Side-chain choices for a minibinder against a Leuconostoc ASCH domain

A lysine stands out at this site on the ASCH domain-containing protein from Leuconostoc. It projects from a helix, while most of the site lies on strands, where methionines and leucines sit alongside asparagines and a glutamine. The binder is a helical miniprotein of 73 residues.

Target sequence: MLMGLNHDQFVLVQRGTKTIEIGLYDEKRAQLKIGHKILFTDLENNNQIMVSVKQLYKFTTFADLYAQFNGAKVGSNSTDNIEKIVNDTYEIYTPEQERHYGVLAIEMLLGD

Starting binder: SIIEELAAYFLKSDKKDQNLMISQFIQGADAAIKRGETDLEKAIAEYFIKELKKHGDKKNAKSFEAIYAVMSQ

Co-folded model of the target and the binder:
């Protein structure tokens, strides 16, 4: 899978702090399997990092997803509560999209 | 061929233009994955990897290898 990341999120993946990528369980993400490679591109400078899918977790809502994972692992500020993280997520995805697709947590391993 | 001309142009380009060409190639590869038709993009990447290695450009060759690996899974 090819995926662009904003610079701040790219750096968190690179540091190993962000180990969970989140998104809608859309057609593109429904094709992911454990062991698949994801190539992230930093949208600011075009640096690249390769990860592999360690595990996939499906949820009905982003709230359910964030209840399972530490905020730092998903690339959120460690001081943010789940309510803030969910509200910030709804700036990117609509509740209608969430209901239609469901949500996916992608657990990643850094590649060499 | 068109692929040979693209590789020659890439090799003559400066780093800024090479990075732009790689970014454009990534966008094309992503669209090809979504269409389910990656044969052209794979052929471009294979040729670029060969030529970049031949000319000692290991960094850019690794970038195309990574993109090729994703298209091939």
């Amino acid at each position: 899978m090819l995926m662009g990341l904003n610079h701040d999120q790219f750096v968190l993946v690179q540091r190993g702090t962000k180990t969970i990528e989140i998104g809608l369980y859309d057609e593109k993400r429904a094709q992911l399997k454990i062991g698949h490679k994801i190539l992230f591109t930093d949208l600011e400078n075009n640096n690249q990092i390769m990860v592999s899918v360690k595990q996939l977790y499906k949820f009905t809502t982003f709230a359910d997803l964030y209840a399972q994972f530490n905020g730092a692992k998903v690339g959120s500020n460690s001081t943010d509560n789940i309510e803030k993280i969910v509200n910030d997520t709804y700036e990117i995805y609509t509740p209608e999209q969430e209901r239609h697709y469901g949500v996916l947590a992608i657990e990643m391993l850094l590649g060499d | 061929s068109i692929i040979e001309e693209l590789a020659a142009y890439f090799l003559k380009s400066d780093k800024k233009d090479q990075n732009l060409m790689i970014s454009q190639f990534i966008q094309g590869a992503d669209a090809a994955i979504k269409r389910g038709e990656t044969d052209l993009e794979k052929a471009i990447a294979e040729y670029f990897i060969k030529e970049l290695k031949k000319h000692g450009d290991k960094k850019n060759a690794k970038s195309f290898e990574a993109i090729y690996a994703v298209m091939s899974q």

All structures and binding effects here are predicted by a model, and none is an experimental finding.

At the start, the binder's second helix faces target Leu2 and that lysine, Lys28, while its fourth helix lies across target Met1, Leu2, Leu39, Gln48 and Met50. Each variant is made from and compared with the reference, the best design so far.

What does A66N do on the fourth helix, where the binder's alanine rests against target Leu39?

Result: Predicted binding is much stronger, and the variant becomes the reference. Asn66 keeps the Leu39 contact, reaches target Met50 and hydrogen-bonds to target Gln48, which loses its bond to binder Ser63. The gain probably comes from combining wider packing with a well-placed polar group.

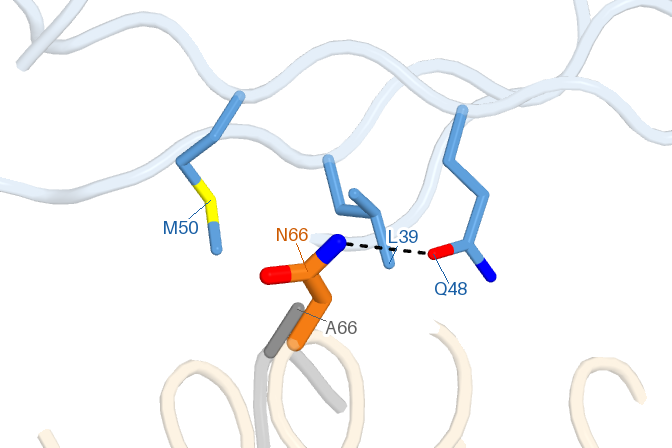
A66N near target Leu39, Gln48 and Met50, with the old side chain in gray, the new one in orange and target residues in blue. The close-ups each come from a single predicted structure, whose polar contacts are dashed; the text goes by what most predictions agree on, which may be fewer bonds.

How does A29M fare, replacing a second-helix alanine that only grazes target Leu2?

Result: The calculation strongly disfavors it, so Ala29 stays. The model finds no reliable placement for the binder, perhaps because there is too little room here for methionine.

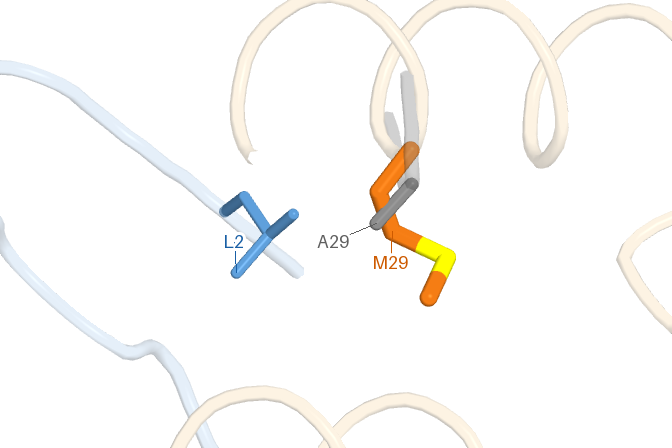
A29M beside target Leu2.

Binder Asn19, also on the second helix, lies against target Asn46 and makes a backbone hydrogen bond to it. What happens with N19M?

Result: By the model, this variant is far less likely to bind. Its bound arrangement is uncertain, but a long, nonpolar side chain plausibly makes a poor neighbor for the target's amide.

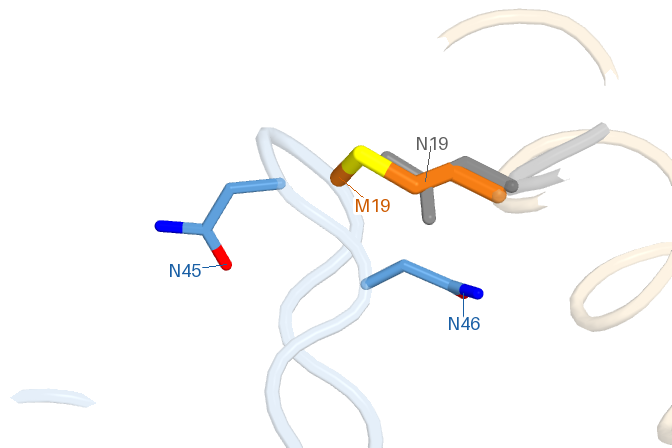
N19M laid onto the reference pose, with target Asn45 and Asn46.

What about I67Y, at a fourth-helix isoleucine that brushes target Leu39 and Gln48?

Result: Predicted binding is much weaker, and Ile67 is retained. The binder adopts a different pose, in which Tyr67 has no consistent contact with the target. The bulky ring may not fit the original arrangement.

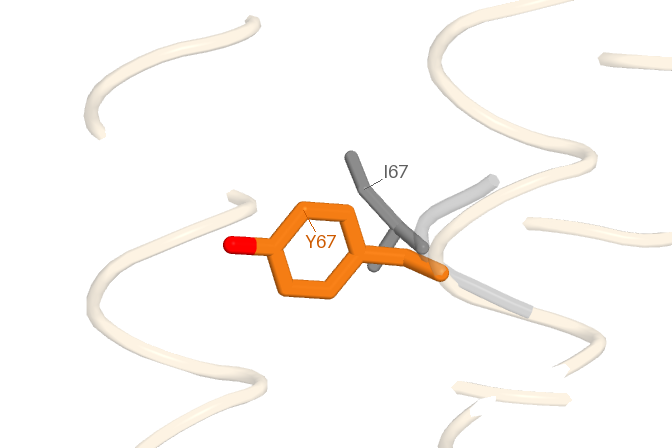
I67Y with the old binder laid onto the new pose and no target residue near enough to draw.

Binder Asn66 touches target Leu39 and Met50 and hydrogen-bonds to Gln48. How does N66I compare?

Result: It is heavily disfavored by the calculation, and no dependable complex emerges. Isoleucine might seem a natural partner for leucine and methionine, but it cannot hydrogen-bond to Gln48, and its branching near the backbone may crowd the site. Asn66 stays.

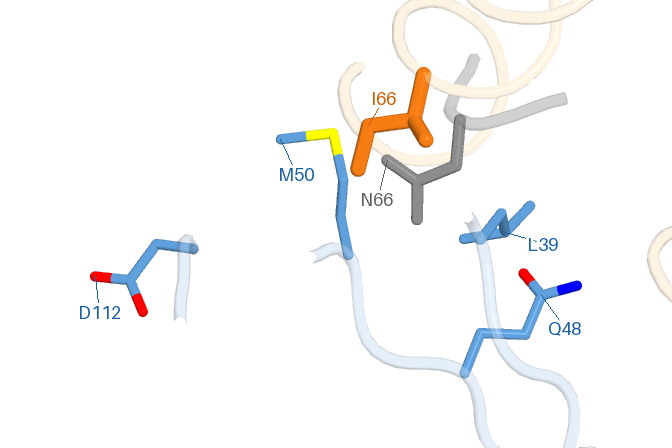
N66I with target Leu39, Gln48, Met50 and Asp112.

On the fourth helix, binder Ser63 now only skims target Gln48. What follows from S63Q?

Result: The model rates this variant more likely to bind, and S63Q joins A66N in the reference. Gln63 lies against Gln48 and hydrogen-bonds to the backbone of target Asn46. Its extra length appears to bridge a gap that serine cannot.

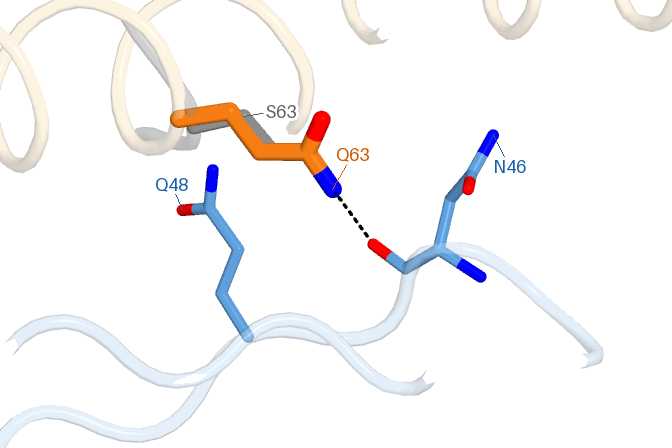
S63Q with target Asn46 and Gln48.

What if Q63F replaces that glutamine, with its bond to target Asn46 and contact with Gln48, by an aromatic ring?

Result: Predicted binding is far weaker, so the reference keeps Gln63. Phe63 still meets Gln48, but the hydrogen bond is gone, suggesting that packing alone is not enough here.

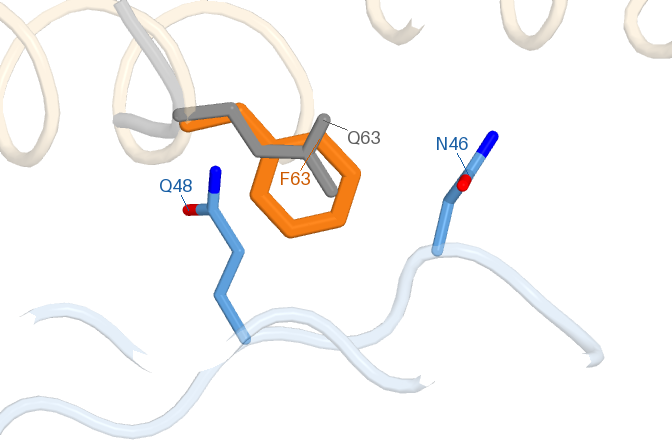
Q63F with target Asn46 and Gln48.

Binder Val70, on the fourth helix, nestles among target Met1, Leu2 and Met50. What is the effect of V70K?

Result: The variant is much less likely to bind, by the model, which cannot settle on a pose. Putting a charge into this nonpolar patch probably costs lysine its water without adequate compensation. Val70 remains.

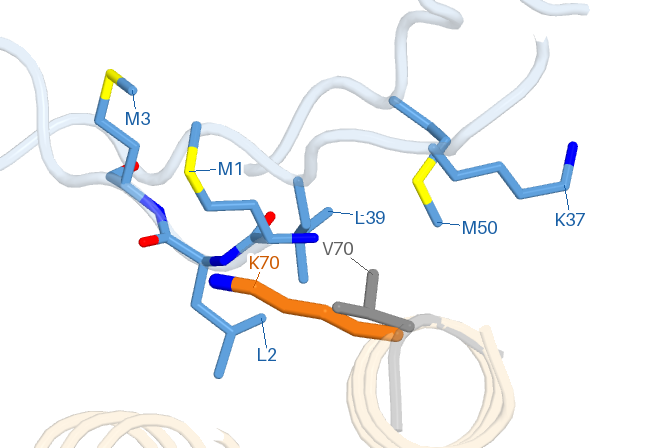
V70K laid onto the reference pose, with target Met1, Leu2, Met3, Lys37, Leu39 and Met50.

How does N19Y fare, given the binder asparagine's packing and backbone hydrogen bond with target Asn46?

Result: The calculation disfavors it by a wide margin, and it is dropped. Tyr19 makes only glancing contact with target Asn45 and Asn46, and the hydrogen bond disappears. Like methionine, tyrosine may be too large to let this part of the helix sit close.

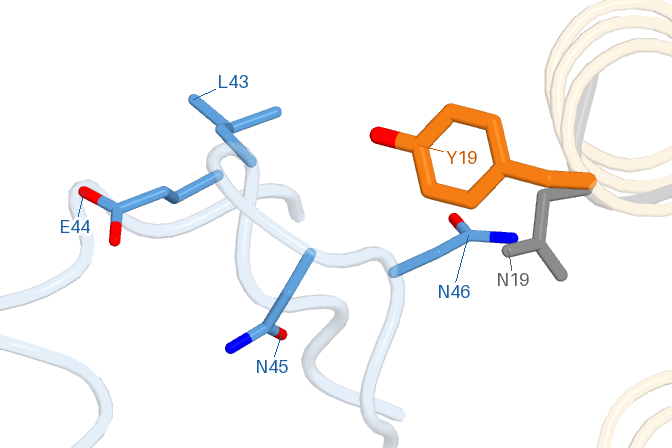
N19Y near target Leu43, Glu44, Asn45 and Asn46.

Binder Ser23, on the second helix, is just within reach of target Asn46. What does S23T change?

Result: Predicted binding is weaker, so Ser23 stays. Thr23 actually gains a hydrogen bond to Asn46, and the contacts do not explain the decline.

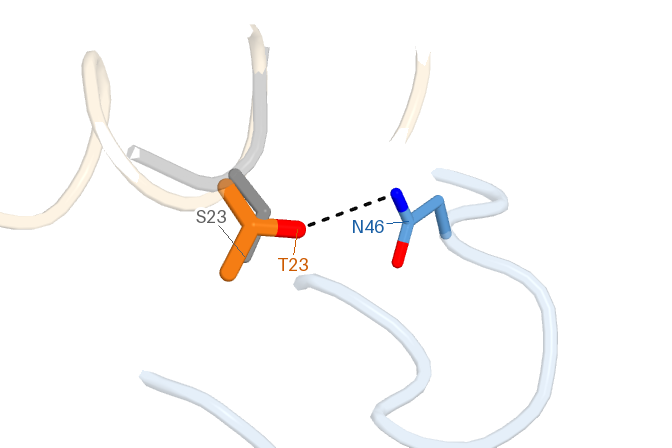
S23T beside target Asn46.

Farther along that helix, binder Lys34 sits near target Lys28, which is also positively charged. What does K34Q do?

Result: It is favored by the calculation and is carried forward with A66N and S63Q. Gln34 rests against Lys28, and binder Ile26 gains contact with target Leu2. Removing the repulsion between like charges probably lets the helix settle more snugly.

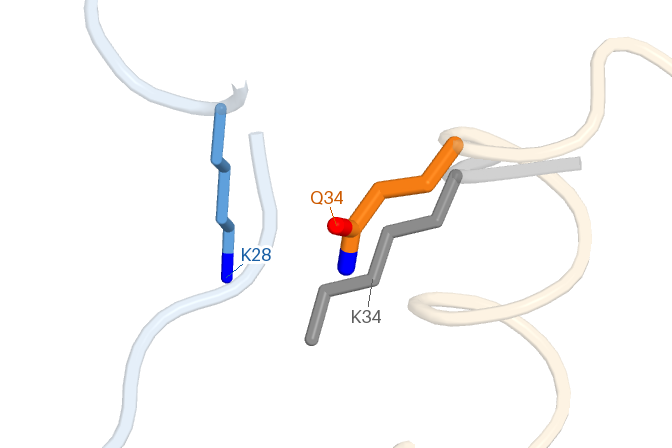
K34Q beside target Lys28.

Binder Gln63 still bonds to the target's Asn46 backbone and leans on Gln48. How does Q63N, a shorter amide, compare?

Result: The model makes binding much less likely, and Gln63 is kept. Asn63 touches Gln48 but loses the backbone bond, and a new hydrogen bond from binder Ser23 to target Asn46 does not make up for the change. Taken with serine and phenylalanine, this suggests that position 63 needs both polarity and reach.

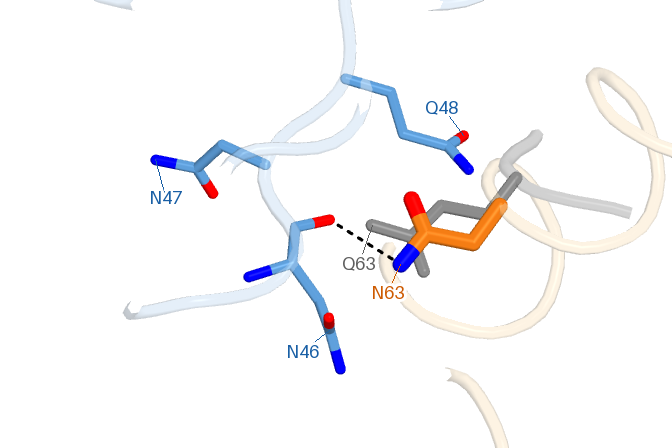
Q63N with target Asn46, Asn47 and Gln48.

The binder's terminal residue, Gln73, lies against target Lys37 and hydrogen-bonds to its backbone. What comes of Q73E?

Result: Predicted binding is much weaker, leaving the reference unchanged. Glu73 keeps both interactions and also touches target His36, so the contacts offer no explanation. An acid near a lysine does not guarantee a gain.

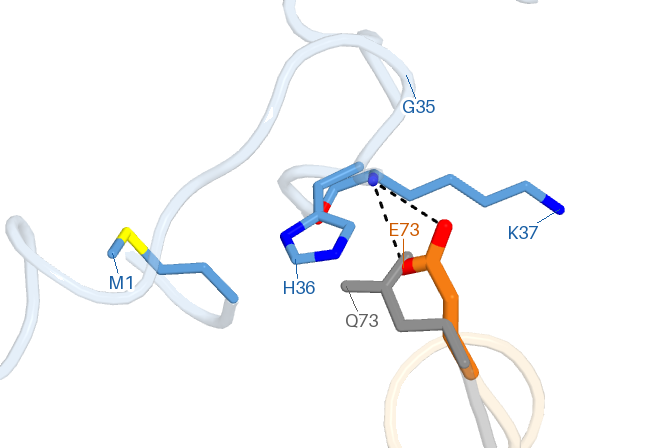
Q73E with target Met1, Gly35, His36 and Lys37.

On the second helix, binder Asp30 touches target Leu2 and forms a salt bridge with Lys28. What happens with D30M?

Result: It is strongly disfavored by the calculation, which yields no trustworthy bound structure. Methionine could in principle pack with leucine, but it cannot pair with lysine's charge, the likely reason for the loss. Asp30 stays.

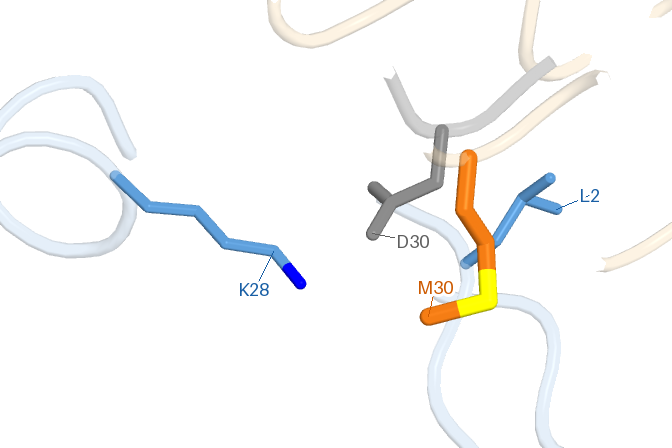
D30M with target Leu2 and Lys28.

What about Q73V, where the binder's glutamine contacts target Lys37 and bonds to its backbone?

Result: By the model, the variant is far less likely to bind, and its position on the target is unresolved. Valine has no side-chain group for hydrogen bonding, but glutamate keeps the bond and also fares poorly, so that cannot be the whole explanation at this position. Gln73 remains.

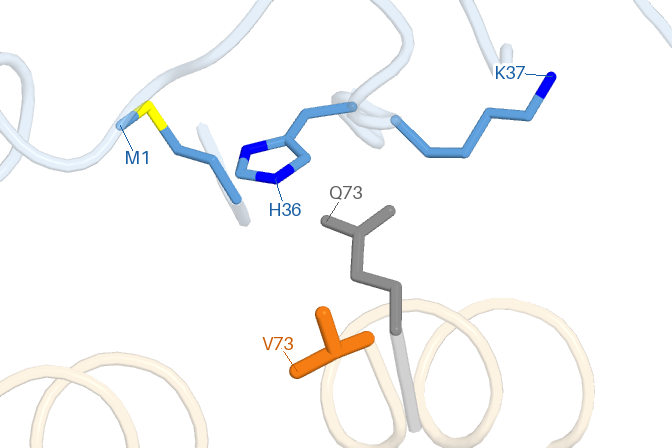
Q73V with target Met1, His36 and Lys37.

How does N19T compare with the binder's asparagine, which sits against target Asn46 and shares a backbone hydrogen bond with it?

Result: Predicted binding is weaker, and Asn19 is retained. Thr19 preserves both contacts, which may be why this small polar residue costs less than methionine or tyrosine. The contacts do not show why asparagine still comes out ahead.

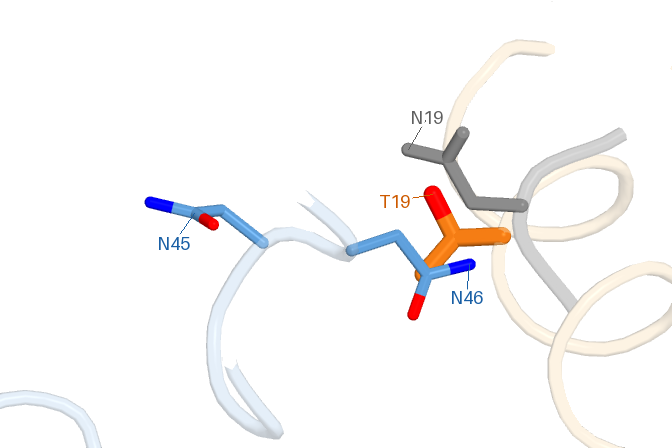
N19T with target Asn45 and Asn46.

The best design overall is A66N+S63Q+K34Q, with much stronger predicted binding than the start and a confidently modelled interface.

Final binder: SIIEELAAYFLKSDKKDQNLMISQFIQGADAAIQRGETDLEKAIAEYFIKELKKHGDKKNAKQFENIYAVMSQ

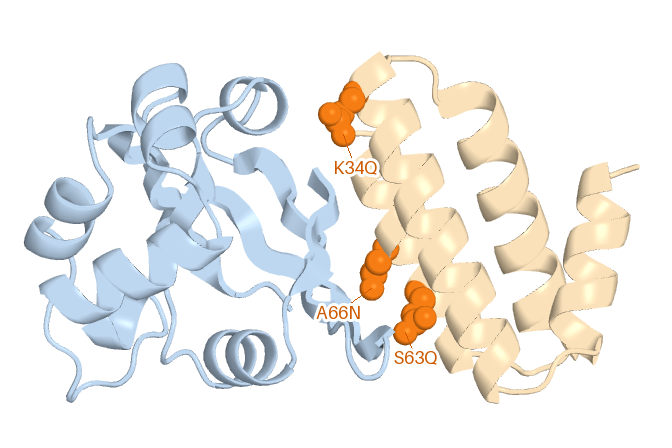
The whole final complex, with the target in pale blue, the binder in pale orange and the side chains of A66N+S63Q+K34Q as orange spheres.

Against the target's strands, the predictions favor a nonpolar anchor flanked by amides. Binder Val70 covers target Met1, Leu2 and Met50. Binder Asn66 packs with target Leu39 and Met50 while bonding to Gln48, and binder Gln63 and Gln73 reach the target backbone at Asn46 and Lys37, respectively. On the second helix, they favor acidic Asp30 and neutral Gln34 facing target Lys28, and a compact polar residue at position 19, preferably asparagine. Binder Ile26 and Ile33 add packing against target Leu2, though neither is varied here.

The predictions argue against lysine at binder position 34 or 70, extra bulk at 29 or 67, threonine at 23, a shorter side chain at 63 and glutamate at 73. They also disfavor trading the polar residues at 19, 30, 63, 66 and 73 for hydrophobic ones, even where a nonpolar target residue lies next door.